# Supplementary Note: Stepwise replacements in a nanobody against an excisionase-family DNA-binding protein

## The two chains and the site

The target was a DNA-binding domain-containing protein of the excisionase family from Tsukamurella, and the binder was a nanobody of 124 residues. Both chains are numbered sequentially from their first residue.

Target sequence: MTTTQTNPSTTSDIDELRSRAAISIPRAGEILGISRANAYSLADRGELPSIALGGRRLVPTAALRAMLGVEA

Starting nanobody sequence: QVQLQESGGGLVQAGGSLRLSCTVSGRTYAISLMGWFRQAAGKGREFVAAMDWRSDDTYHTDSVKGRFTISKDSAKNTMYLQMNSLKPEDTAVYYCAHSVTLIGPRSEDRYHNWGQGTQVTVSS

Predicted complex (target, then binder):
Amino acid sequence: MTTTQTNPSTTSDIDELRSRAAISIPRAGEILGISRANAYSLADRGELPSIALGGRRLVPTAALRAMLGVEA
Amino acid sequence: QVQLQESGGGLVQAGGSLRLSCTVSGRTYAISLMGWFRQAAGKGREFVAAMDWRSDDTYHTDSVKGRFTISKDSAKNTMYLQMNSLKPEDTAVYYCAHSVTLIGPRSEDRYHNWGQGTQVTVSS
Repeated sequence: MTTTQTNPSTTSDIDELRSRAAISIPRAGEILGISRANAYSLADRGELPSIALGGRRLVPTAALRAMLGVEA
Repeated sequence: QVQLQESGGGLVQAGGSLRLSCTVSGRTYAISLMGWFRQAAGKGREFVAAMDWRSDDTYHTDSVKGRFTISKDSAKNTMYLQMNSLKPEDTAVYYCAHSVTLIGPRSEDRYHNWGQGTQVTVSS
């Protein structure tokens, strides 16, 4: 049996969203539990909020927390 | 990623009942919408029912309204489809799927991850 761990991914994900101002679109997809392609599709549609910063598109973590219903 | 697994399909006589289950695992806290779709042989995949995972609001296609009931058990991360008064026209592979938005609950292109499907066969 390879239940080697606690499953802290949800807690770790939420901590990242509280500690960082913005994250990459692929990382947002990982947190949302969807593929990289799905994450970019949402961003392209305006359904995953993104901002341009230094030639990159980033997801503001405050916006992602609102989408997830995770306050403060 | 979110993973989904359907179960509970089988062969049933017309007028009978089945309950399908969809167990969800992985990073599930972002799920906003859960849906059931079905695909009959040689046909496209069509919407059956969906549930707003946070509000418990439900949606059904007209042909199953009153016969199918979607529900969930949050503690088990499981969605159910109770299918009553089954007809031969309900014969299909049934799929569950999820979305992180509530946009287009009836549109299959809005769902991100899908189960493998479970066969439901209703004989006359």

Every structure and every effect on binding described here was computed by a prediction model; none was measured in a laboratory.

The modelled site combined a greasy helical surface (I31, L32, L42, M67, L68) with the loop residues G33 and I34 and several charged residues (D13, E30, R45, E47). In the starting design, the binder's CDR1 lay along D13 and the E30 to G33 stretch, with R27 and Y29 making most of the contacts. R54 in CDR2 reached the backbone of M67. CDR3 covered I34, N38, L42, R45 and E47, and the framework residues Q1 and V2 rested near G33. Replacements were then made in steps, each on the best design so far.

## CDR3 and the CDR2 arginine

The first step was L102->A, in CDR3. L102 had no steady contact with the target. In the L102->A variant, the binder's hold on the target was predicted to be stronger, and the replacement was kept. A102 made no steady contact either, so the contacts do not explain the gain.

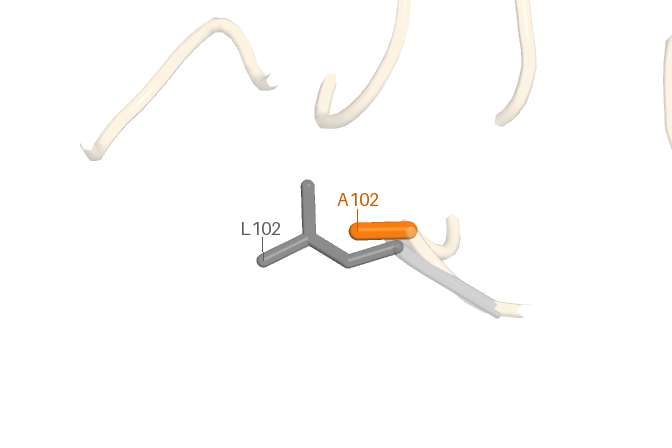
L102->A in the binder's CDR3, with the old side chain in gray and the new one in orange; no target residue (blue) is close enough to be drawn. These views use one predicted model apiece and draw its polar contacts as dashes; the text counts only contacts that most of the models share.

The next step paired R54->K in CDR2 with H98->N in CDR3. R54 hydrogen-bonded to the backbone of the target's M67 and packed against L68, while H98 only grazed G33 and I34. On the matter of R54->K + H98->N, predicted binding suffered, and the pair was dropped. K54 kept the M67 hydrogen bond but lost L68, and N98 had no steady contact. Lysine's positive charge was perhaps no full substitute for the larger arginine side chain, though the two replacements were not separated.

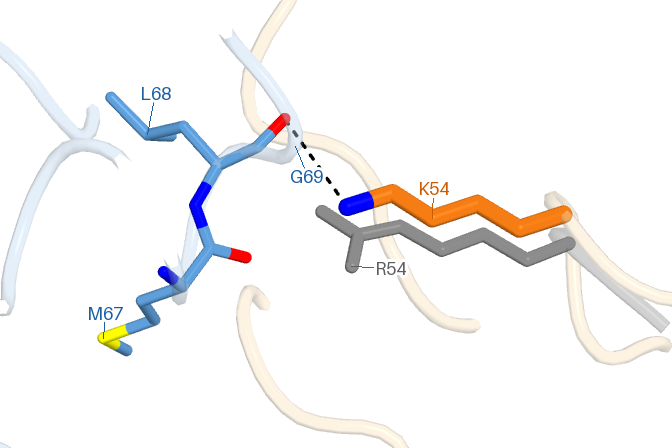
R54->K in the binder's CDR2, beside the target's M67, L68 and G69.

H98->L was then combined with N113->Q, both in CDR3. H98 had the same glancing contact as before, and the side chain of N113 hydrogen-bonded to the backbone of the target's G33. The interface with the target after H98->L + N113->Q was modelled as far less stable, and the best design so far stood. The prediction gave no dependable arrangement from which to read new contacts. Glutamine carries the same amide as asparagine on a longer side chain, so a poor fit near G33 is one possible reason.

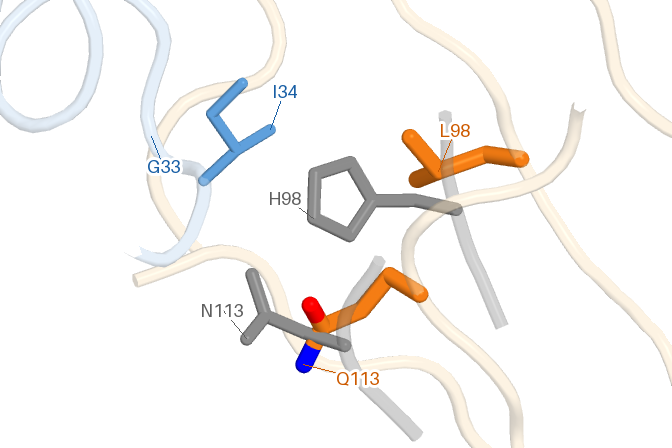
H98->L + N113->Q in the binder's CDR3, near the target's G33 and I34.

R54->Y was tried alone. R54 still held the M67 backbone and packed on L68. R54->Y in the binder made it a likely poorer binder than the best design so far, and it was not carried forward. Y54 had no steady contact with the target; elsewhere, the binder's R27 gained packing on I31. The loss of both R54 contacts probably outweighed that gain.

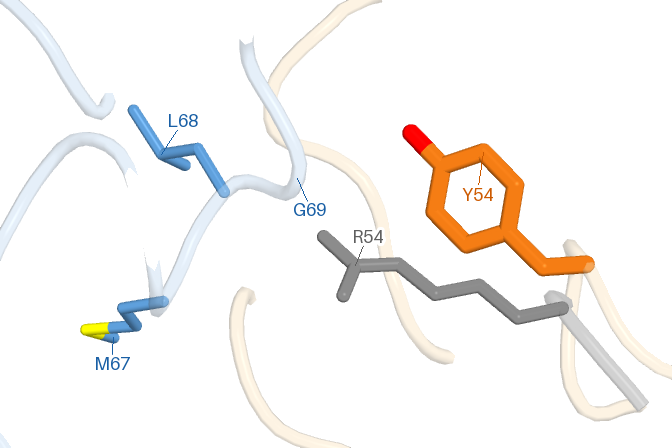
R54->Y in the binder's CDR2, beside the target's M67, L68 and G69.

## CDR1 along the D13 to G33 face

R27->Y was joined with A30->L, both in CDR1. The binder's R27 formed a salt bridge with the target's D13, hydrogen-bonded to the backbone of E30 and packed on E30 and G33, but it also lay close to a like charge, the target's own R27. A30 packed on L32. With R27->Y + A30->L made, recognition of the target was predicted to deteriorate sharply, and the pair was discarded. No trustworthy contacts could be read for either new residue. Tyrosine lacks the charge needed for the D13 salt bridge, which may have contributed.

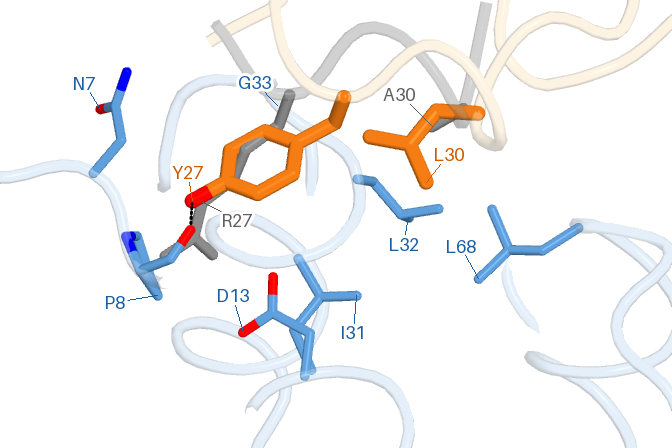
R27->Y + A30->L in the binder's CDR1, near the target's D13, I31, L32 and G33.

The following step was R27->L in CDR1 with I103->V in CDR3. R27 had the contacts just described, and I103 packed on the target's E47. In this model, R27->L + I103->V rendered the binder much less sticky toward the target, and neither replacement was retained. The new contacts were too uncertain to describe. Leucine can neither pair with D13 nor hydrogen-bond to the E30 backbone, a likely cost; the share due to I103->V is unknown.

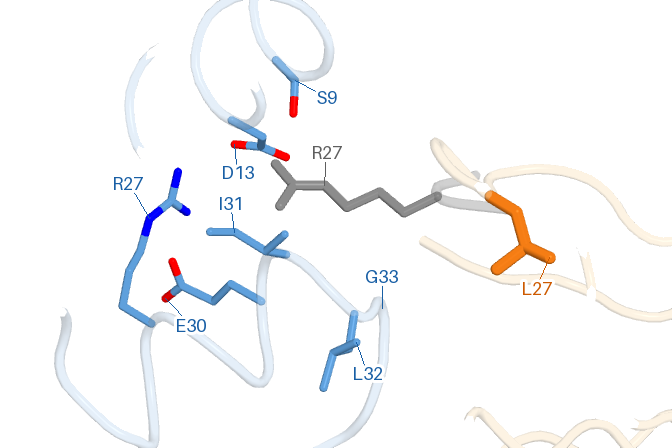
R27->L in the binder's CDR1, near the target's D13, R27, E30 and G33.

Three replacements came next: R27->S and Y29->F in CDR1, and R110->K in CDR3. Besides the R27 contacts, Y29 packed on T10, D13, I31 and L68 and hydrogen-bonded to D13 and to the backbone of I31. R110 formed a salt bridge with E47 and packed on R45 despite their like charges. In the R27->S + Y29->F + R110->K variant, the binder's hold on the target was predicted to be far weaker, so the previous best remained. The binding mode was unclear. Phenylalanine lacks the hydroxyl that Y29 needs for its hydrogen bonds, a plausible part of the loss.

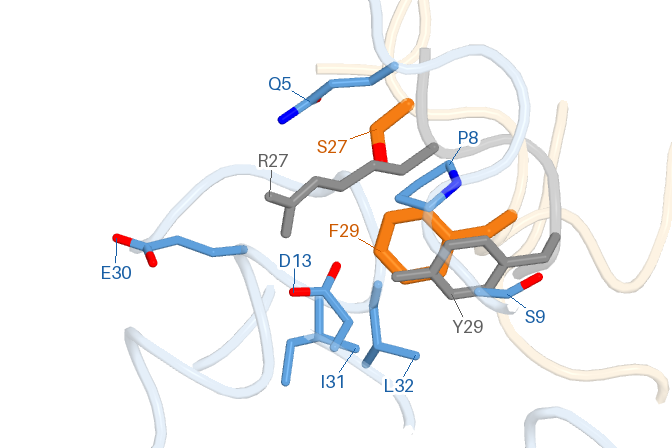
R27->S + Y29->F in the binder's CDR1, near the target's D13, E30, I31 and L32.

R27->L was tried again, now with T101->S and I103->L in CDR3. T101 only brushed L42, E47 and M67, while R27 and I103 had their earlier contacts. On the matter of R27->L + T101->S + I103->L, predicted binding suffered badly, and the set was rejected. Again the model offered no reliable contacts. The loss of R27's polar contacts is a likely factor, as it was lost in both sets containing R27->L.

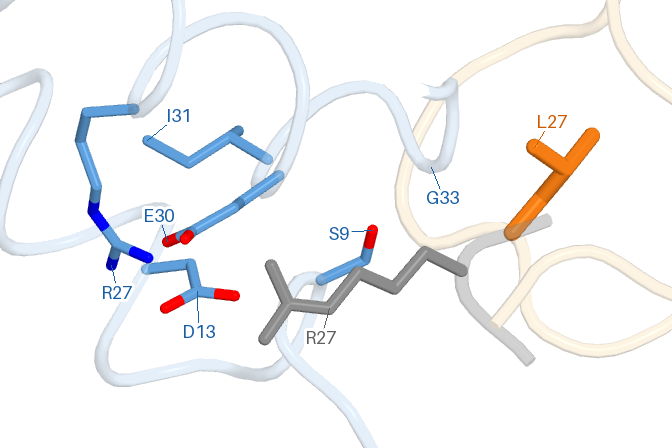
R27->L in the binder's CDR1, near the target's D13, R27, E30 and G33.

Y29->S in CDR1 was then paired with V100->F in CDR3. Y29 had its packing and hydrogen bonds to D13 and I31, and V100 packed on L32 and I34. The interface with the target after Y29->S + V100->F was plausibly much less stable by prediction, and the design was left as it was. The new contacts could not be established. Serine is far smaller than tyrosine and lacks its aromatic ring, so lost packing is a reasonable inference.

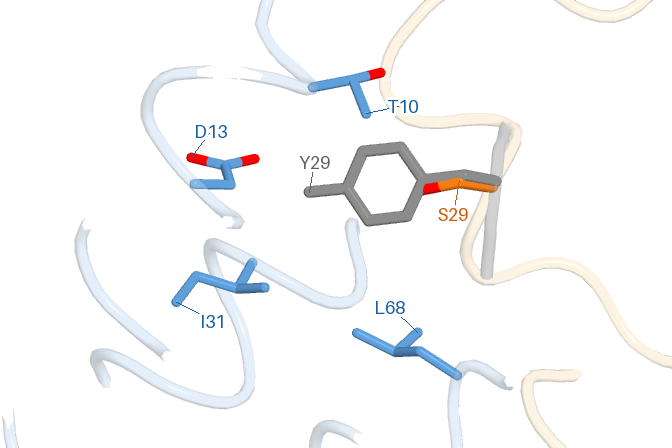
Y29->S in the binder's CDR1, laid onto the earlier design's pose, near the target's T10, D13, I31 and L68.

R27->I and A30->W in CDR1 were combined with V100->L in CDR3. R27 held D13 and E30, A30 packed on L32, and V100 packed on L32 and I34. R27->I + A30->W + V100->L in the binder gave what was predicted to be a much poorer binder than the best design so far, and all three were abandoned. No settled interface emerged. Isoleucine removed the arginine's charge and hydrogen-bonding ability, while tryptophan is much bulkier than alanine; either could have hurt.

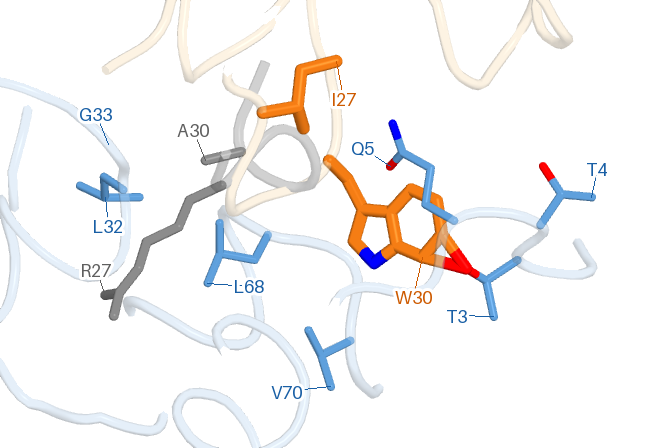
R27->I + A30->W in the binder's CDR1, near the target's L32, G33, L68 and V70.

## All three loops, from A30 to D109

A30->R in CDR1, R54->Y in CDR2 and N113->K in CDR3 were made together. A30 packed on L32, R54 held the M67 backbone and packed on L68, and N113 hydrogen-bonded to the G33 backbone. With A30->R + R54->Y + N113->K made, recognition of the target was predicted to deteriorate greatly, and the earlier design stayed in place. The new contacts were not interpretable. A large charged side chain in place of A30, beside the greasy L32, is one plausible problem.

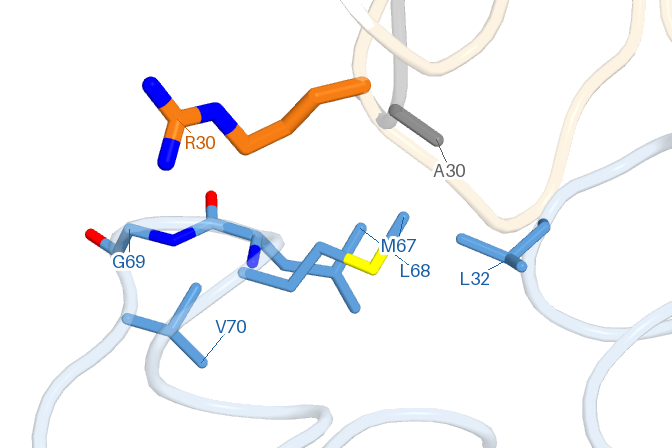
A30->R in the binder's CDR1, laid onto the earlier design's pose, near the target's L32, M67 and L68.

G26->R in CDR1 was joined with D109->F in CDR3. G26 barely met the target's P8, whereas D109 formed a salt bridge with R45. In this model, G26->R + D109->F rendered the binder far less sticky toward the target, and the pair was not kept. Contacts could not be assigned with confidence. Phenylalanine cannot form the R45 salt bridge, but the bulky arginine at position 26 may equally have been at fault.

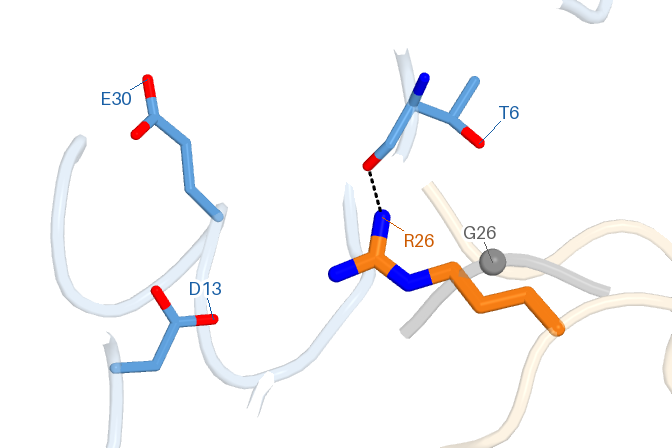
G26->R in the binder's CDR1, near the target's T6, D13 and E30.

R27->Q in CDR1 was paired with D109->E in CDR3. R27 had its salt bridge with D13, its hydrogen bond to the E30 backbone and the like charge of the target's R27 nearby; D109 had its salt bridge with R45. In the R27->Q + D109->E variant, the binder's hold on the target was predicted to be stronger, and both replacements were carried forward. Q27 kept the E30 hydrogen bond and packed on L32 and G33. E109 only skimmed R45, and Y29 lost its hydrogen bond to D13 and its packing on I31. Relief from the like charge, with the E30 hydrogen bond preserved, may explain the gain, although the pair was not separated.

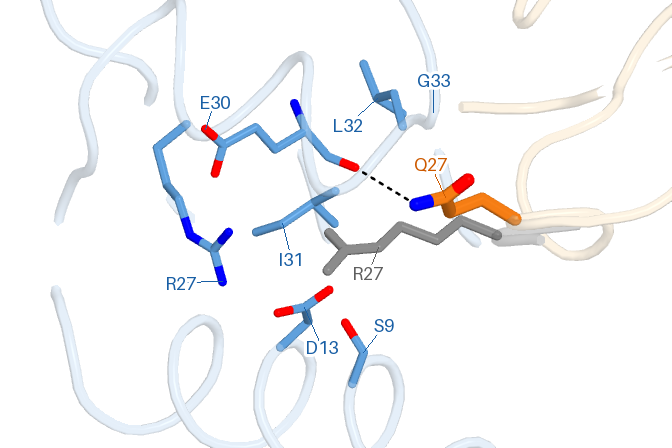
R27->Q in the binder's CDR1, near the target's D13, R27, E30 and G33.

Three CDR3 replacements followed: T101->N, S107->D and E109->W. T101 lightly touched L42 and E47, S107 had no steady contact, and E109 only skimmed R45. On the matter of T101->N + S107->D + E109->W, predicted binding improved, and all three were kept. N101 hydrogen-bonded to E47, and W109 packed on R45. D107 still had no steady contact, while Y29 regained I31 and V100 gained packing on L42. The new polar contact with E47 and the broad aromatic surface against R45 probably helped, but their shares are unknown.

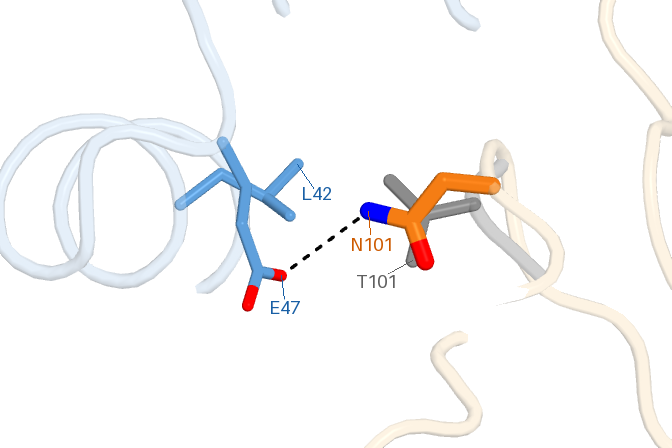
T101->N in the binder's CDR3, near the target's L42 and E47.

## Position 27 with N113 and I103

Q27->K in CDR1 was combined with N113->A in CDR3. Q27 hydrogen-bonded to the E30 backbone and packed on L32 and G33, and N113 hydrogen-bonded to the G33 backbone. The interface with the target after Q27->K + N113->A was predicted to be much less stable, and the best design so far was unchanged. K27 gained a salt bridge with D13 but lost the E30 hydrogen bond. A113 had no steady contact, V2 lost its backbone pairing and packing with G33, and V100 lost L42. Alanine cannot replace asparagine's hydrogen bond, a likely contributor.

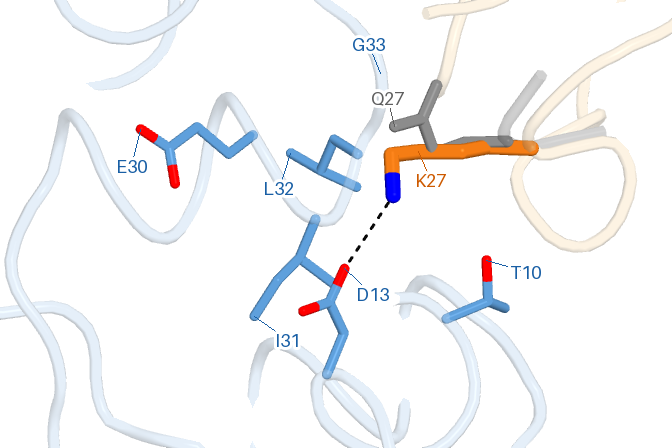
Q27->K in the binder's CDR1, near the target's D13, E30, L32 and G33.

Q27->Y in CDR1 was then made with I103->H in CDR3. Q27 had the same contacts with E30, L32 and G33, and I103 packed on E47. Q27->Y + I103->H in the binder gave a likely far poorer binder than the best design so far, and it was set aside. Y27 packed only on G33, and H103 scarcely met E47. The missing hydrogen bond to E30 and the weakened E47 contact may both have mattered.

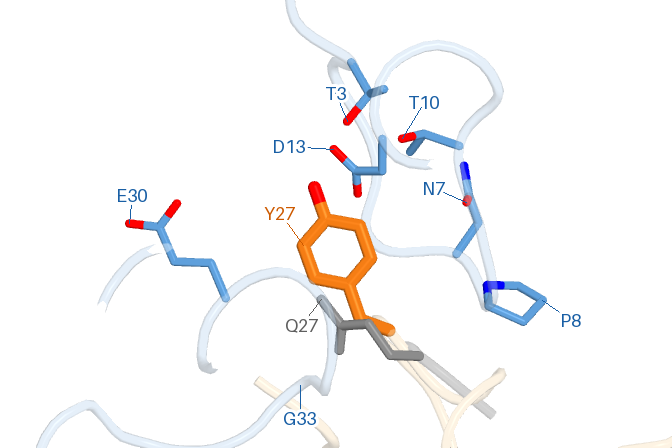
Q27->Y in the binder's CDR1, near the target's D13, E30 and G33.

## R54, position 109 and neighbouring contacts

R54->Y was tested alone once more, now on the improved background. R54 hydrogen-bonded to the backbone of M67. With R54->Y made, recognition of the target was predicted to deteriorate severely, and the arginine stayed. No dependable contacts could be read for Y54. Losing the arginine's charge and its M67 hydrogen bond is a likely cause, but the contacts do not show why the penalty was larger than before.

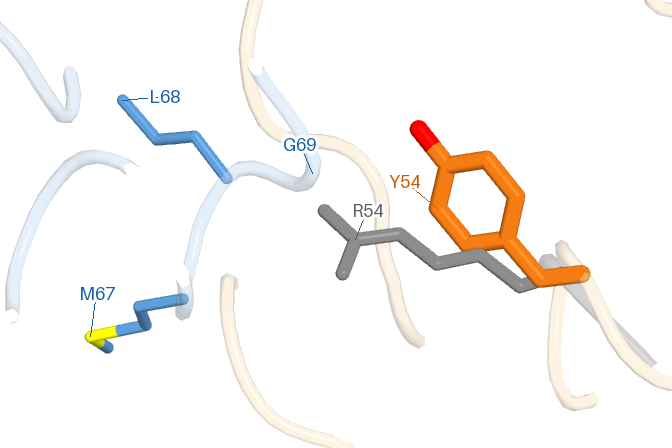
R54->Y in the binder's CDR2, laid onto the earlier design's pose, beside the target's M67, L68 and G69.

Q27->R in CDR1 and W109->D in CDR3 restored the starting residues at both positions. Q27 held the E30 backbone and packed on L32 and G33, and W109 packed on R45. In this model, Q27->R + W109->D rendered the binder much less sticky toward the target, and Q27 and W109 were kept. R27 bonded to S9, D13 and the E30 backbone and packed on E30, I31 and G33, yet D109 had no steady contact and V100 lost L42. The lost aromatic packing on R45 may have outweighed the extra contacts at position 27.

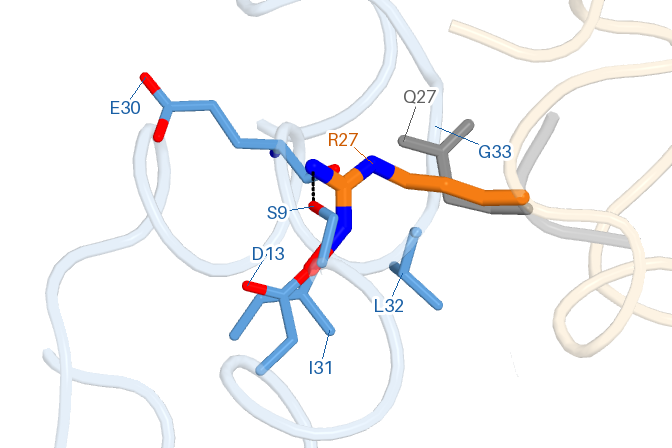
Q27->R in the binder's CDR1, near the target's S9, D13, E30 and G33.

R54->W in CDR2 was joined with H98->F and I103->N in CDR3. R54 held the M67 backbone, H98 lightly touched I34, and I103 packed on E47. In the R54->W + H98->F + I103->N variant, the binder's hold on the target was predicted to be far weaker, and the design was not altered. The new contacts remained unresolved. Tryptophan lacks arginine's positive charge and asparagine lacks isoleucine's greasy surface, so both are plausible contributors.

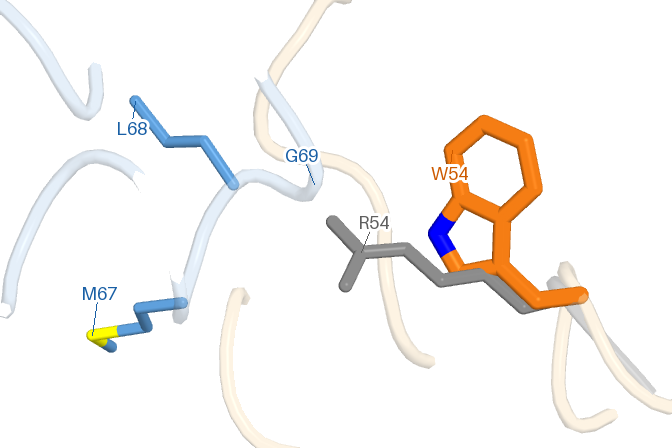
R54->W in the binder's CDR2, laid onto the earlier design's pose, beside the target's M67, L68 and G69.

## The best design overall

The best design was the one reached with T101->N + S107->D + E109->W. Relative to the start it carried R27->Q, T101->N, L102->A, S107->D and D109->W, and it was predicted to bind far better.

Best nanobody sequence: QVQLQESGGGLVQAGGSLRLSCTVSGQTYAISLMGWFRQAAGKGREFVAAMDWRSDDTYHTDSVKGRFTISKDSAKNTMYLQMNSLKPEDTAVYYCAHSVNAIGPRDEWRYHNWGQGTQVTVSS

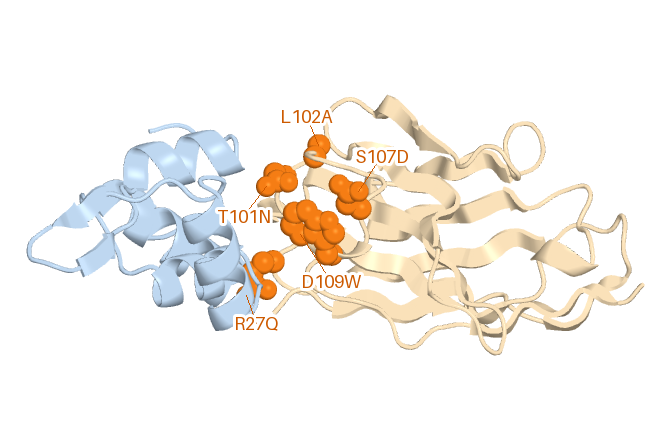
The whole complex, with the target in pale blue, the binder in pale orange and the side chains that differ from the start as orange spheres.

## What this target wants from a binder

The predictions favor a CDR1 that meets the E30 to G33 stretch with a neutral, polar side chain at position 27, long enough to reach the E30 backbone. Glutamine did this; leucine, isoleucine, serine, tyrosine, lysine and a return to arginine all appeared in poorer designs, though always with other replacements. The arginine and lysine variants also suggest that a salt bridge with D13 does not guarantee better binding. Y29 is best left as an aromatic residue with its hydroxyl, and A30 as a small one beside L32, since every change there came in a losing set.

R54 is the clearest requirement. Tyrosine was worse there on its own in two backgrounds, and lysine and tryptophan fared no better in combination. An arginine that reaches the M67 backbone is therefore favored.

In CDR3, the predictions favor N113 for its hydrogen bond to G33, a greasy isoleucine at 103 against E47, and valine at 100 against the helical surface. Replacements at these positions always lost, but never alone, so the individual costs are uncertain. Asparagine at 101 and tryptophan at 109 look promising against E47 and R45, yet they arrived together with S107->D. Phenylalanine at 109 failed only alongside G26->R, so it remains an open question. L102->A helped on its own without touching the target, a reminder that contacts do not account for everything.

What to avoid, on this evidence, is trading R54 for an aromatic residue, placing bulk at A30, or adding positive charge at position 27 near the target's R27 merely to gain contacts.